# Changing a nanobody against a *Desulfomonile tiedjei* protein

Our target comes from the 24 kD subunit of NADH:ubiquinone oxidoreductase in *Desulfomonile tiedjei*.

Target sequence: MRVITVCVGSACHLKGSHEIIDYFKKAIKDARLDSEVELKGTFCMDKCTEGVNILIDEDPFHASSVDDAHQIFQTEILQKRK

Starting nanobody, numbered sequentially along the chain: QVQLQESGGGLVQAGGSLRLSCAASGTIYNILSDGWYRQAPGKERELVAGISKDGRTVYADSVKGRFTISRDNAKNTVYLQMNSLKPEDTAVYYCAVIAFPDPDGTEMSLYWGQGTQVTVSS

Here is the predicted structure of the unmutated complex.
């Protein structure tokens, strides 16, 4: 089981984190990974000068857009499937 | 259709304590995290404390050691114990919840309470 955690933090990231969560929900469903990938949201202390904080398992990433989240999903989830 | 009701705000002298409560009700599929935000006049809303479903907590540096977030899962209620209060803690405090309304839903749901005023006099 792989875990994607999207951070909801400061006001500057509230909209972006919402959009990224919606993207990941759809991407997991479309790839039929519902039983292999868990999506979580959590509150965290973030910085407005960085993108939205994302963890895949324990590895940190930043996404400033849904396009960034798409690239992360491709490289870290889809290209690393068994 | 989550409804959040804050309580426990009020007027207190510096050095005092307050305990805020936020009860969640309505149709909720899965609560993933609870949090408290605050907004002072003329300032942006800021995250004060958060607690995840597994019990992990985060705190703003300005409140560490003075505030404690906790959750009663049986009551779907989150608490913020505020000790050693300072005038700079004066703000409207908002409860926030991250939840998914159902497994087939397309929207992450960040739910907000109406806010409760905390006023700390010097």
């Amino acid at each position: 089981m792989r875990v994607i955690t999207v951070c909801v933090g400061s006001a500057c990231h509230l909209k972006g984190s919402h959009e990224i969560i919606d993207y990941f929900k759809k991407a997991i469903k479309d790839a039929r990974l519902d039983s292999e990938v868990e999506l979580k949201g959590t509150f965290c202390m973030d910085k407005c000068t960085e993108g939205v904080n994302i963890l895949i398992d324990e590895d940190p990433f930043h996404a400033s857009s849904v396009d960034d989240a798409h690239q992360i999903f491709q490289t870290e989830i889809l290209q690393k499937r068994k | 259709q989550v409804q959040l009701q804050e309580s426990g705000g009020g007027l207190v002298q510096a050095g005092g304590s307050l305990r805020l409560s936020c009860a969640a009700s309505g149709t909720i599929y899965n609560i993933l995290s609870d949090g408290w935000y605050r907004q002072a006049p003329g300032k942006e809303r800021e995250l004060v404390a958060g607690i995840s479903k597994d019990g992990r907590t985060v705190y703003a540096d300005s409140v560490k050691g003075r505030f404690t977030i906790s959750r009663d899962n049986a009551k779907n209620t989150v608490y913020l114990q505020m000790n050693s209060l300072k005038p700079e803690d004066t703000a409207v405090y908002y409860c926030a919840v991250i939840a998914f309304p159902d497994p087939d839903g397309t929207e992450m749901s960040l739910y907000w309470g109406q806010g409760t005023q905390v006023t700390v006099s010097s």

Every structure and every shift in binding here is predicted, not measured.

## Step 1

We change the binder's Leu32 to Asp in CDR1 and Gly105 to Arg in CDR3. The leucine rests against target Lys40, while the glycine has no lasting partner.

The pair ranks better and becomes the template, our best design so far. Asp32 stays against Lys40 and adds a hydrogen bond to the target's Gly41 backbone, and Arg105 reaches target Glu38. Each now meets an opposite charge, so either may help.

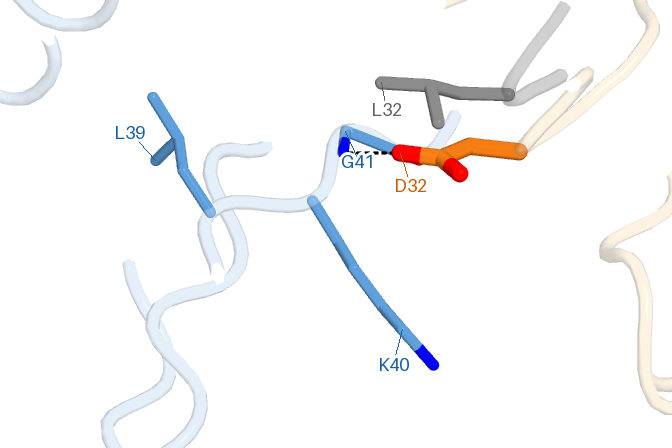
Leu32 to Asp beside Leu39, Lys40 and Gly41, with the old side chain gray, the new one orange and target residues blue. Dashes in these pictures mark polar contacts in a single prediction; the text counts only contacts that most of the models share.

## Step 2

Next come Gly50 to Asp in CDR2 and Phe100 to Ile in CDR3. The glycine grazes target Phe43, and the phenylalanine lies against target Leu39.

This ranks far worse, with no reliable pose. A charge beside an aromatic ring could be costly, as could a branched residue at 100.

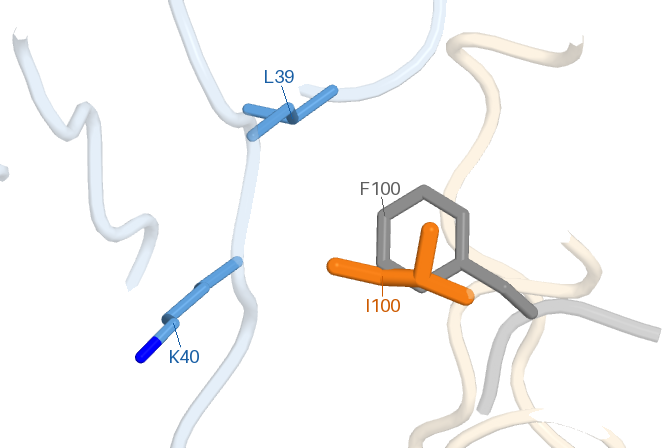
Phe100 to Ile, overlaid on the template, near target Leu39 and Lys40.

## Step 3

Now take Gly35 to Trp in CDR1 and Thr106 to Gln in CDR3. The old residues only brush the target, at Phe43 and Lys25 respectively.

The variant ranks far worse and finds no convincing placement. Perhaps tryptophan cannot fit where glycine leaves room for Phe43.

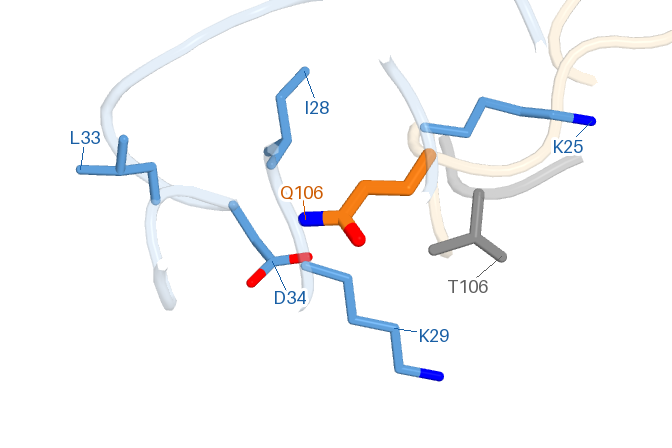
Thr106 to Gln, overlaid on the template, near target Lys25, Ile28 and Lys29.

## Step 4

We try Ser33 to Trp in CDR1 and Ile98 to His in CDR3. The serine hydrogen-bonds to the target's Gly41 backbone and Thr42, and touches Phe43. The isoleucine contacts all three, plus target Val8.

Together they rank far worse, leaving the pose uncertain. Added bulk and polarity probably disturb a snug fit against these target strands.

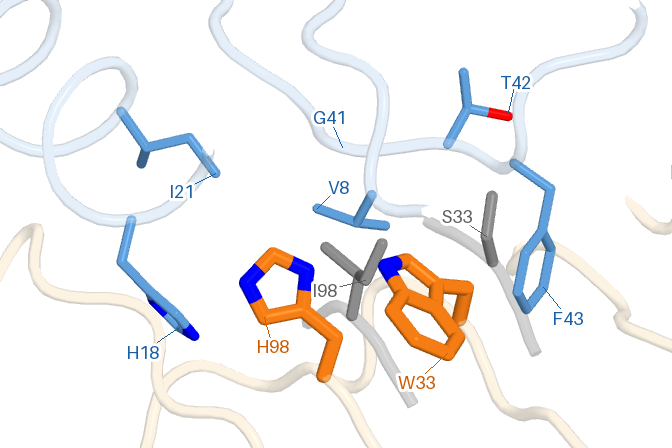
Ser33 to Trp and Ile98 to His around target Val8, Gly41, Thr42 and Phe43.

## Step 5

Within CDR3, we change Met108 to Leu and Ser109 to Glu. The methionine contacts target Ile21, Leu39, Lys40 and Gly41, and its backbone hydrogen-bonds to target Lys25. The serine has no regular partner.

This design ranks better, so it is our new template. Leu108 keeps those contacts except Gly41. Glu109 and the binder's existing Glu107 both gain salt bridges to Lys25, which plausibly outweigh Glu109's closeness to the target's negative Asp22.

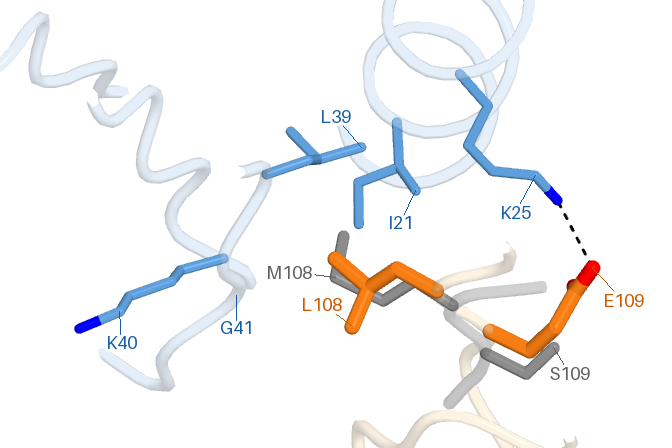
Met108 to Leu and Ser109 to Glu beside target Ile21, Lys25 and Leu39.

## Step 6

Consider Glu107 to His and Leu108 to Ile. The glutamate forms salt bridges with Lys25 and Lys29 on a target helix, and the leucine has the contacts we just saw.

The result ranks worse. His107 merely skims Lys25, while Ile108 keeps the packing but loses the backbone hydrogen bond. Those losses seem to outweigh Glu109 moving away from target Asp22.

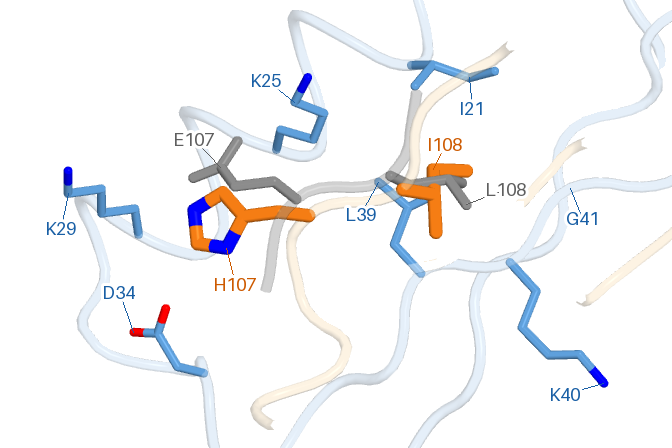
Leu108 to Ile and Glu107 to His beside target Ile21, Lys25 and Lys29.

## Step 7

Here we pair Gly35 to Tyr with Arg105 to Pro. The glycine sits at the edge of target Phe43, and in this template the arginine makes a salt bridge with target Glu38.

The pair ranks far worse, without a dependable pose. Tyrosine may crowd Phe43, while proline removes a charge and restricts the loop's backbone.

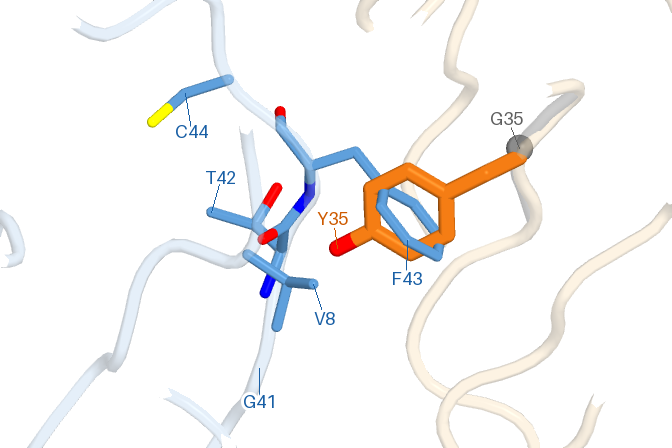
Gly35 to Tyr, overlaid on the template, near target Thr42, Phe43 and Cys44.

## Step 8

We make Ser52 to Met, Val58 to Pro and Tyr59 to Val in CDR2, plus Glu109 to Gln. Ser52 brushes target Thr42, Val58 rests on target Met45, and Tyr59 grazes it. Glu109 pairs with target Lys25.

Against the template, this ranks worse. Met52 now presses on Thr42, the Met45 contacts persist, and the binder's Ser33 moves its hydrogen bond from the target backbone at Gly41 to Phe43. Neutral Gln109 loses the salt bridge, one possible cause among several.

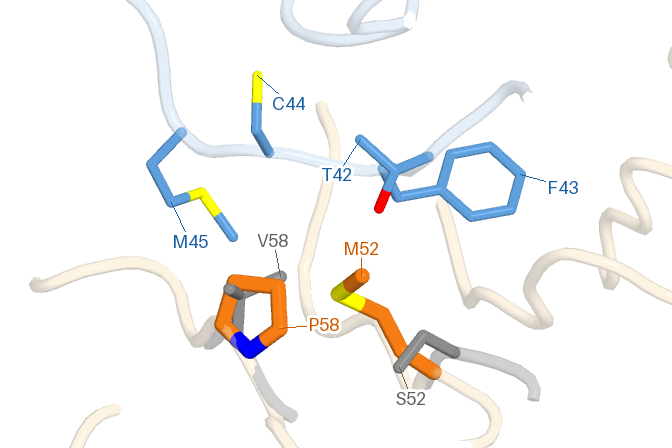
Val58 to Pro and Ser52 to Met near target Thr42 and Met45.

## Step 9

The changes are Gly50 to Leu, Ser52 to Ala, Phe100 to Ile and Thr106 to Ser. The first three lightly touch target Phe43, Thr42 and Leu39 respectively, and Thr106 has no persistent contact.

No trustworthy pose emerges, and the design ranks far worse. As in step 2, Gly50 gains a side chain and isoleucine occupies 100, so both remain suspects.

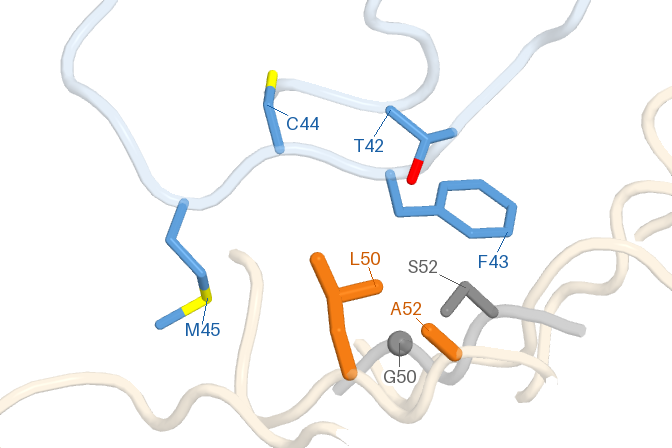
Gly50 to Leu and Ser52 to Ala near target Thr42, Phe43 and Met45.

## Step 10

Now we try Ser33 to Ile and Tyr59 to Ile. The serine bonds to the target's Gly41 backbone and lies against Phe43, while the tyrosine skims target Met45.

This ranks far worse, and its placement is unresolved. Valine at 59 still allowed a pose, so crowding at 33 seems the likelier cause.

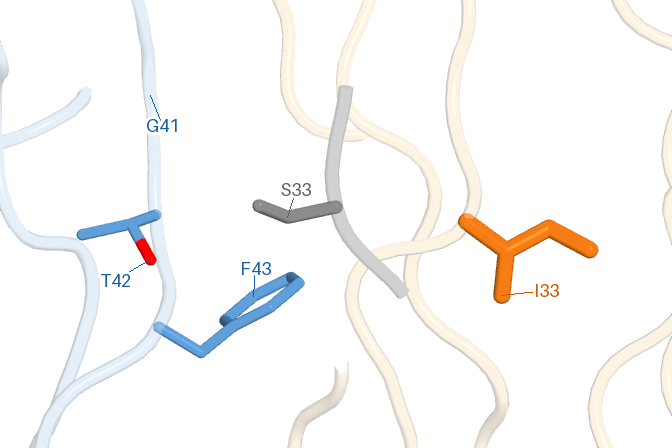
Ser33 to Ile, overlaid on the template, beside target Gly41, Thr42 and Phe43.

## Step 11

Next are Gly50 to Tyr, at the fringe of target Phe43, and Glu109 to Leu, at the salt bridge with target Lys25.

The combination ranks far worse and yields no credible pose. The Lys25 bridge was lost in step 8 without losing the pose, which points tentatively to bulk at 50.

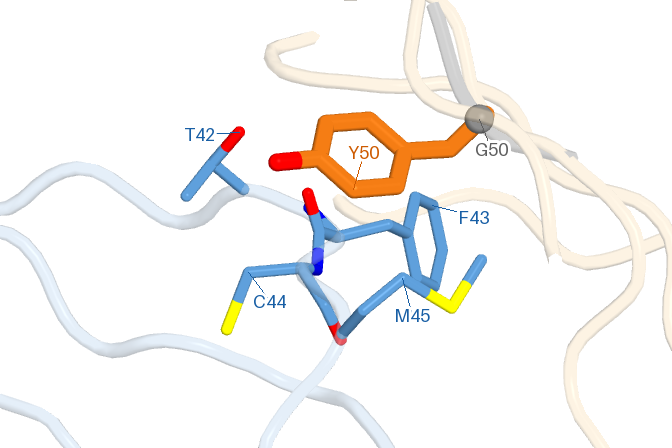
Gly50 to Tyr, overlaid on the template, near target Phe43, Cys44 and Met45.

## Step 12

We combine Asp34 to Tyr in CDR1 with Glu109 to Val. The binder's aspartate hardly reaches target Phe43, and its glutamate sits between target Lys25 and Asp22.

This one ranks worse. Tyr34 adds no real packing, and Val109 only brushes Lys25. As in step 8, the salt bridge appears worth more than escaping Asp22's repulsion.

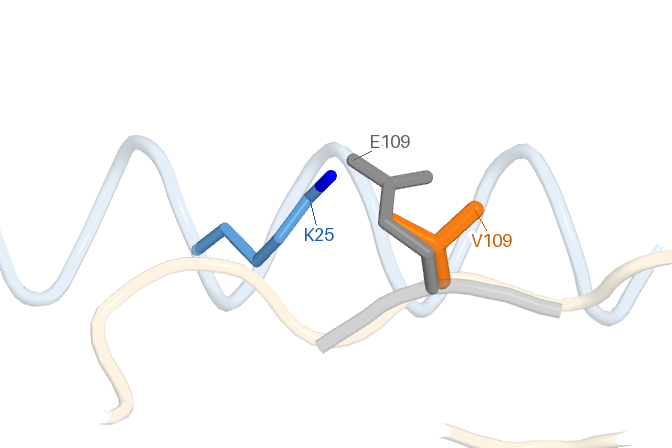
Glu109 to Val beside target Lys25.

## Step 13

Take Ser33 to Ile again, this time with Arg105 to Gly. The serine contacts target Gly41 and Phe43, and the arginine pairs with target Glu38.

The design ranks far worse, with no settled pose. Our starting nanobody docks with Gly105, so suspicion again falls on Ile33.

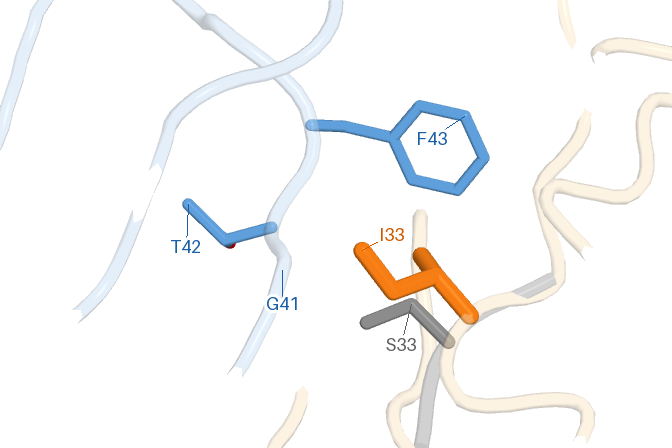
Ser33 to Ile beside target Gly41, Thr42 and Phe43.

## Step 14

We apply Ser33 to Ala, Phe100 to Met, Glu107 to His and Leu108 to Ile. On the target, Ser33 meets Gly41 and Phe43, Phe100 grazes Leu39, and Glu107 bridges to Lys25 and Lys29. Leu108 lies against Ile21, Leu39 and Lys40 and bonds to Lys25.

This ranks far better and takes over as the template. Ala33 gives up the hydrogen bond but nestles against Thr42 and Phe43, and Met100 has no stable contact. His107 and Ile108 behave as in step 6, with Glu109 again clear of target Asp22.

Elsewhere in CDR3, Asp104 gains a salt bridge to target Lys29, Thr106 meets target Ile28, and Arg105 forms a backbone-to-backbone hydrogen bond with target Leu39. Since His107 and Ile108 alone ranked worse, the gain presumably needs Ala33, Met100 or both, perhaps through a reseated loop.

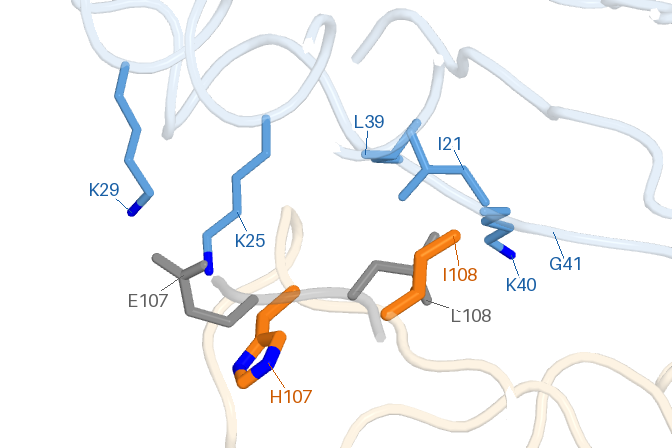
Leu108 to Ile and Glu107 to His near target Ile21, Lys25, Lys29 and Leu39.

## Step 15

We turn to Gly50 to Phe and Thr106 to Asp. The glycine skims target Phe43, and the threonine now leans on target Lys25 and Ile28.

The variant ranks far worse. Phe50 does contact Phe43 and target Met45, Asp106 stays against Lys25 with a backbone hydrogen bond, and Ile108 reaches target Gly41. But the Ile28 contact disappears, as do the binder's Ala33, Glu44 and Asp104 contacts with target Thr42, Ala11 and Lys29 respectively. The new ring may be wedging the partners out of alignment.

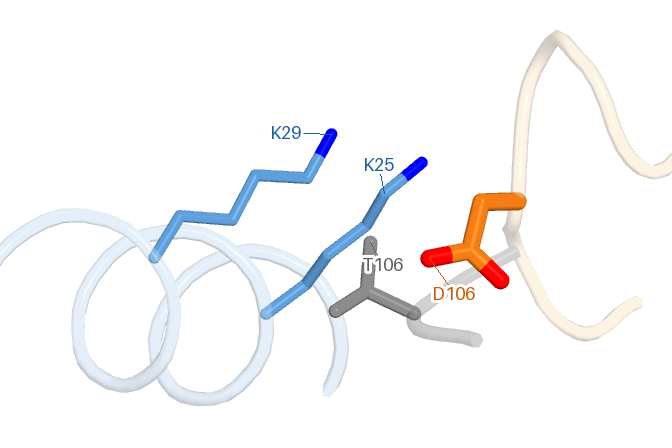
Thr106 to Asp near target Lys25 and Lys29, with the template overlaid on the new pose.

## Step 16

Here we change Gly35 to Leu and, in CDR3, Val97 to Ala, Asp104 to Gly and Leu110 to Met. Gly35 and Val97 brush target Phe43, Leu110 rests on it, and Asp104 pairs with target Lys29.

The set ranks far worse and cannot be placed reliably. Every variant that enlarges Gly35 has lost its pose, suggesting crowding, though other changes always accompany it.

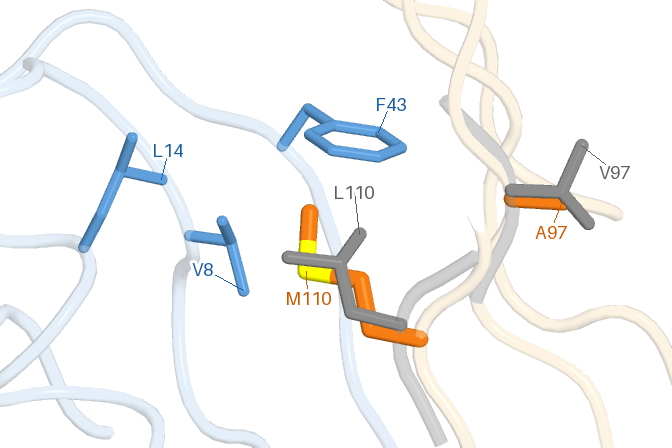
Leu110 to Met and Val97 to Ala, overlaid on the template, near target Val8, Leu14 and Phe43.

## Step 17

We try Ala33 to Leu, Val97 to Ile, Asp104 to Glu and Thr106 to Ala. On the target, Ala33 contacts Thr42 and Phe43, Val97 grazes Phe43, Asp104 bridges to Lys29, and Thr106 meets Lys25 and Ile28.

This ranks far worse, leaving the pose in doubt. Leu33 is a likely contributor, since tryptophan and isoleucine there accompanied the same result.

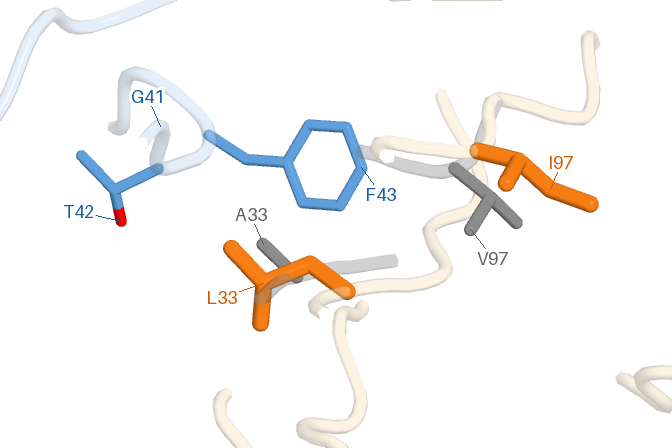
Ala33 to Leu and Val97 to Ile near target Gly41, Thr42 and Phe43.

## What this target wants

The best design comes from step 14. It ranks far better than the start, has a confidently predicted interface, and carries Asp32, Ala33, Met100, Arg105, His107, Ile108 and Glu109.

Final sequence: QVQLQESGGGLVQAGGSLRLSCAASGTIYNIDADGWYRQAPGKERELVAGISKDGRTVYADSVKGRFTISRDNAKNTVYLQMNSLKPEDTAVYYCAVIAMPDPDRTHIELYWGQGTQVTVSS

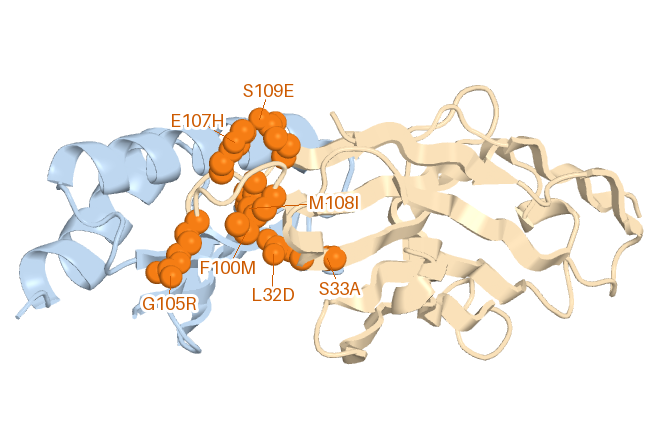
The final complex, target pale blue and binder pale orange, with side chains that differ from the start as orange spheres.

The predictions favor a hydrophobic cradle for target Phe43, built from the binder's Ala33, Tyr37, Leu47, Ala96, Ile98 and Leu110. Around it, Val58 covers target Met45, Trp112 covers target Leu14, and an aliphatic residue at 108 sits against target Ile21 and Leu39.

At the edges, they favor complementary charges: Asp32 by target Lys40, Arg105 by target Glu38, and Asp104 and Glu109 toward the target helix bearing Lys29 and Lys25. Hydrogen bonds from Asp32, Tyr37 and Arg105 to the target's backbone complete the fit.

Above all, the predictions argue against bulk near target Phe43. Although no change was tested alone, every design that enlarges position 33, 35 or 50 ranks far worse. They favor a small residue at 33 and glycine at both 35 and 50.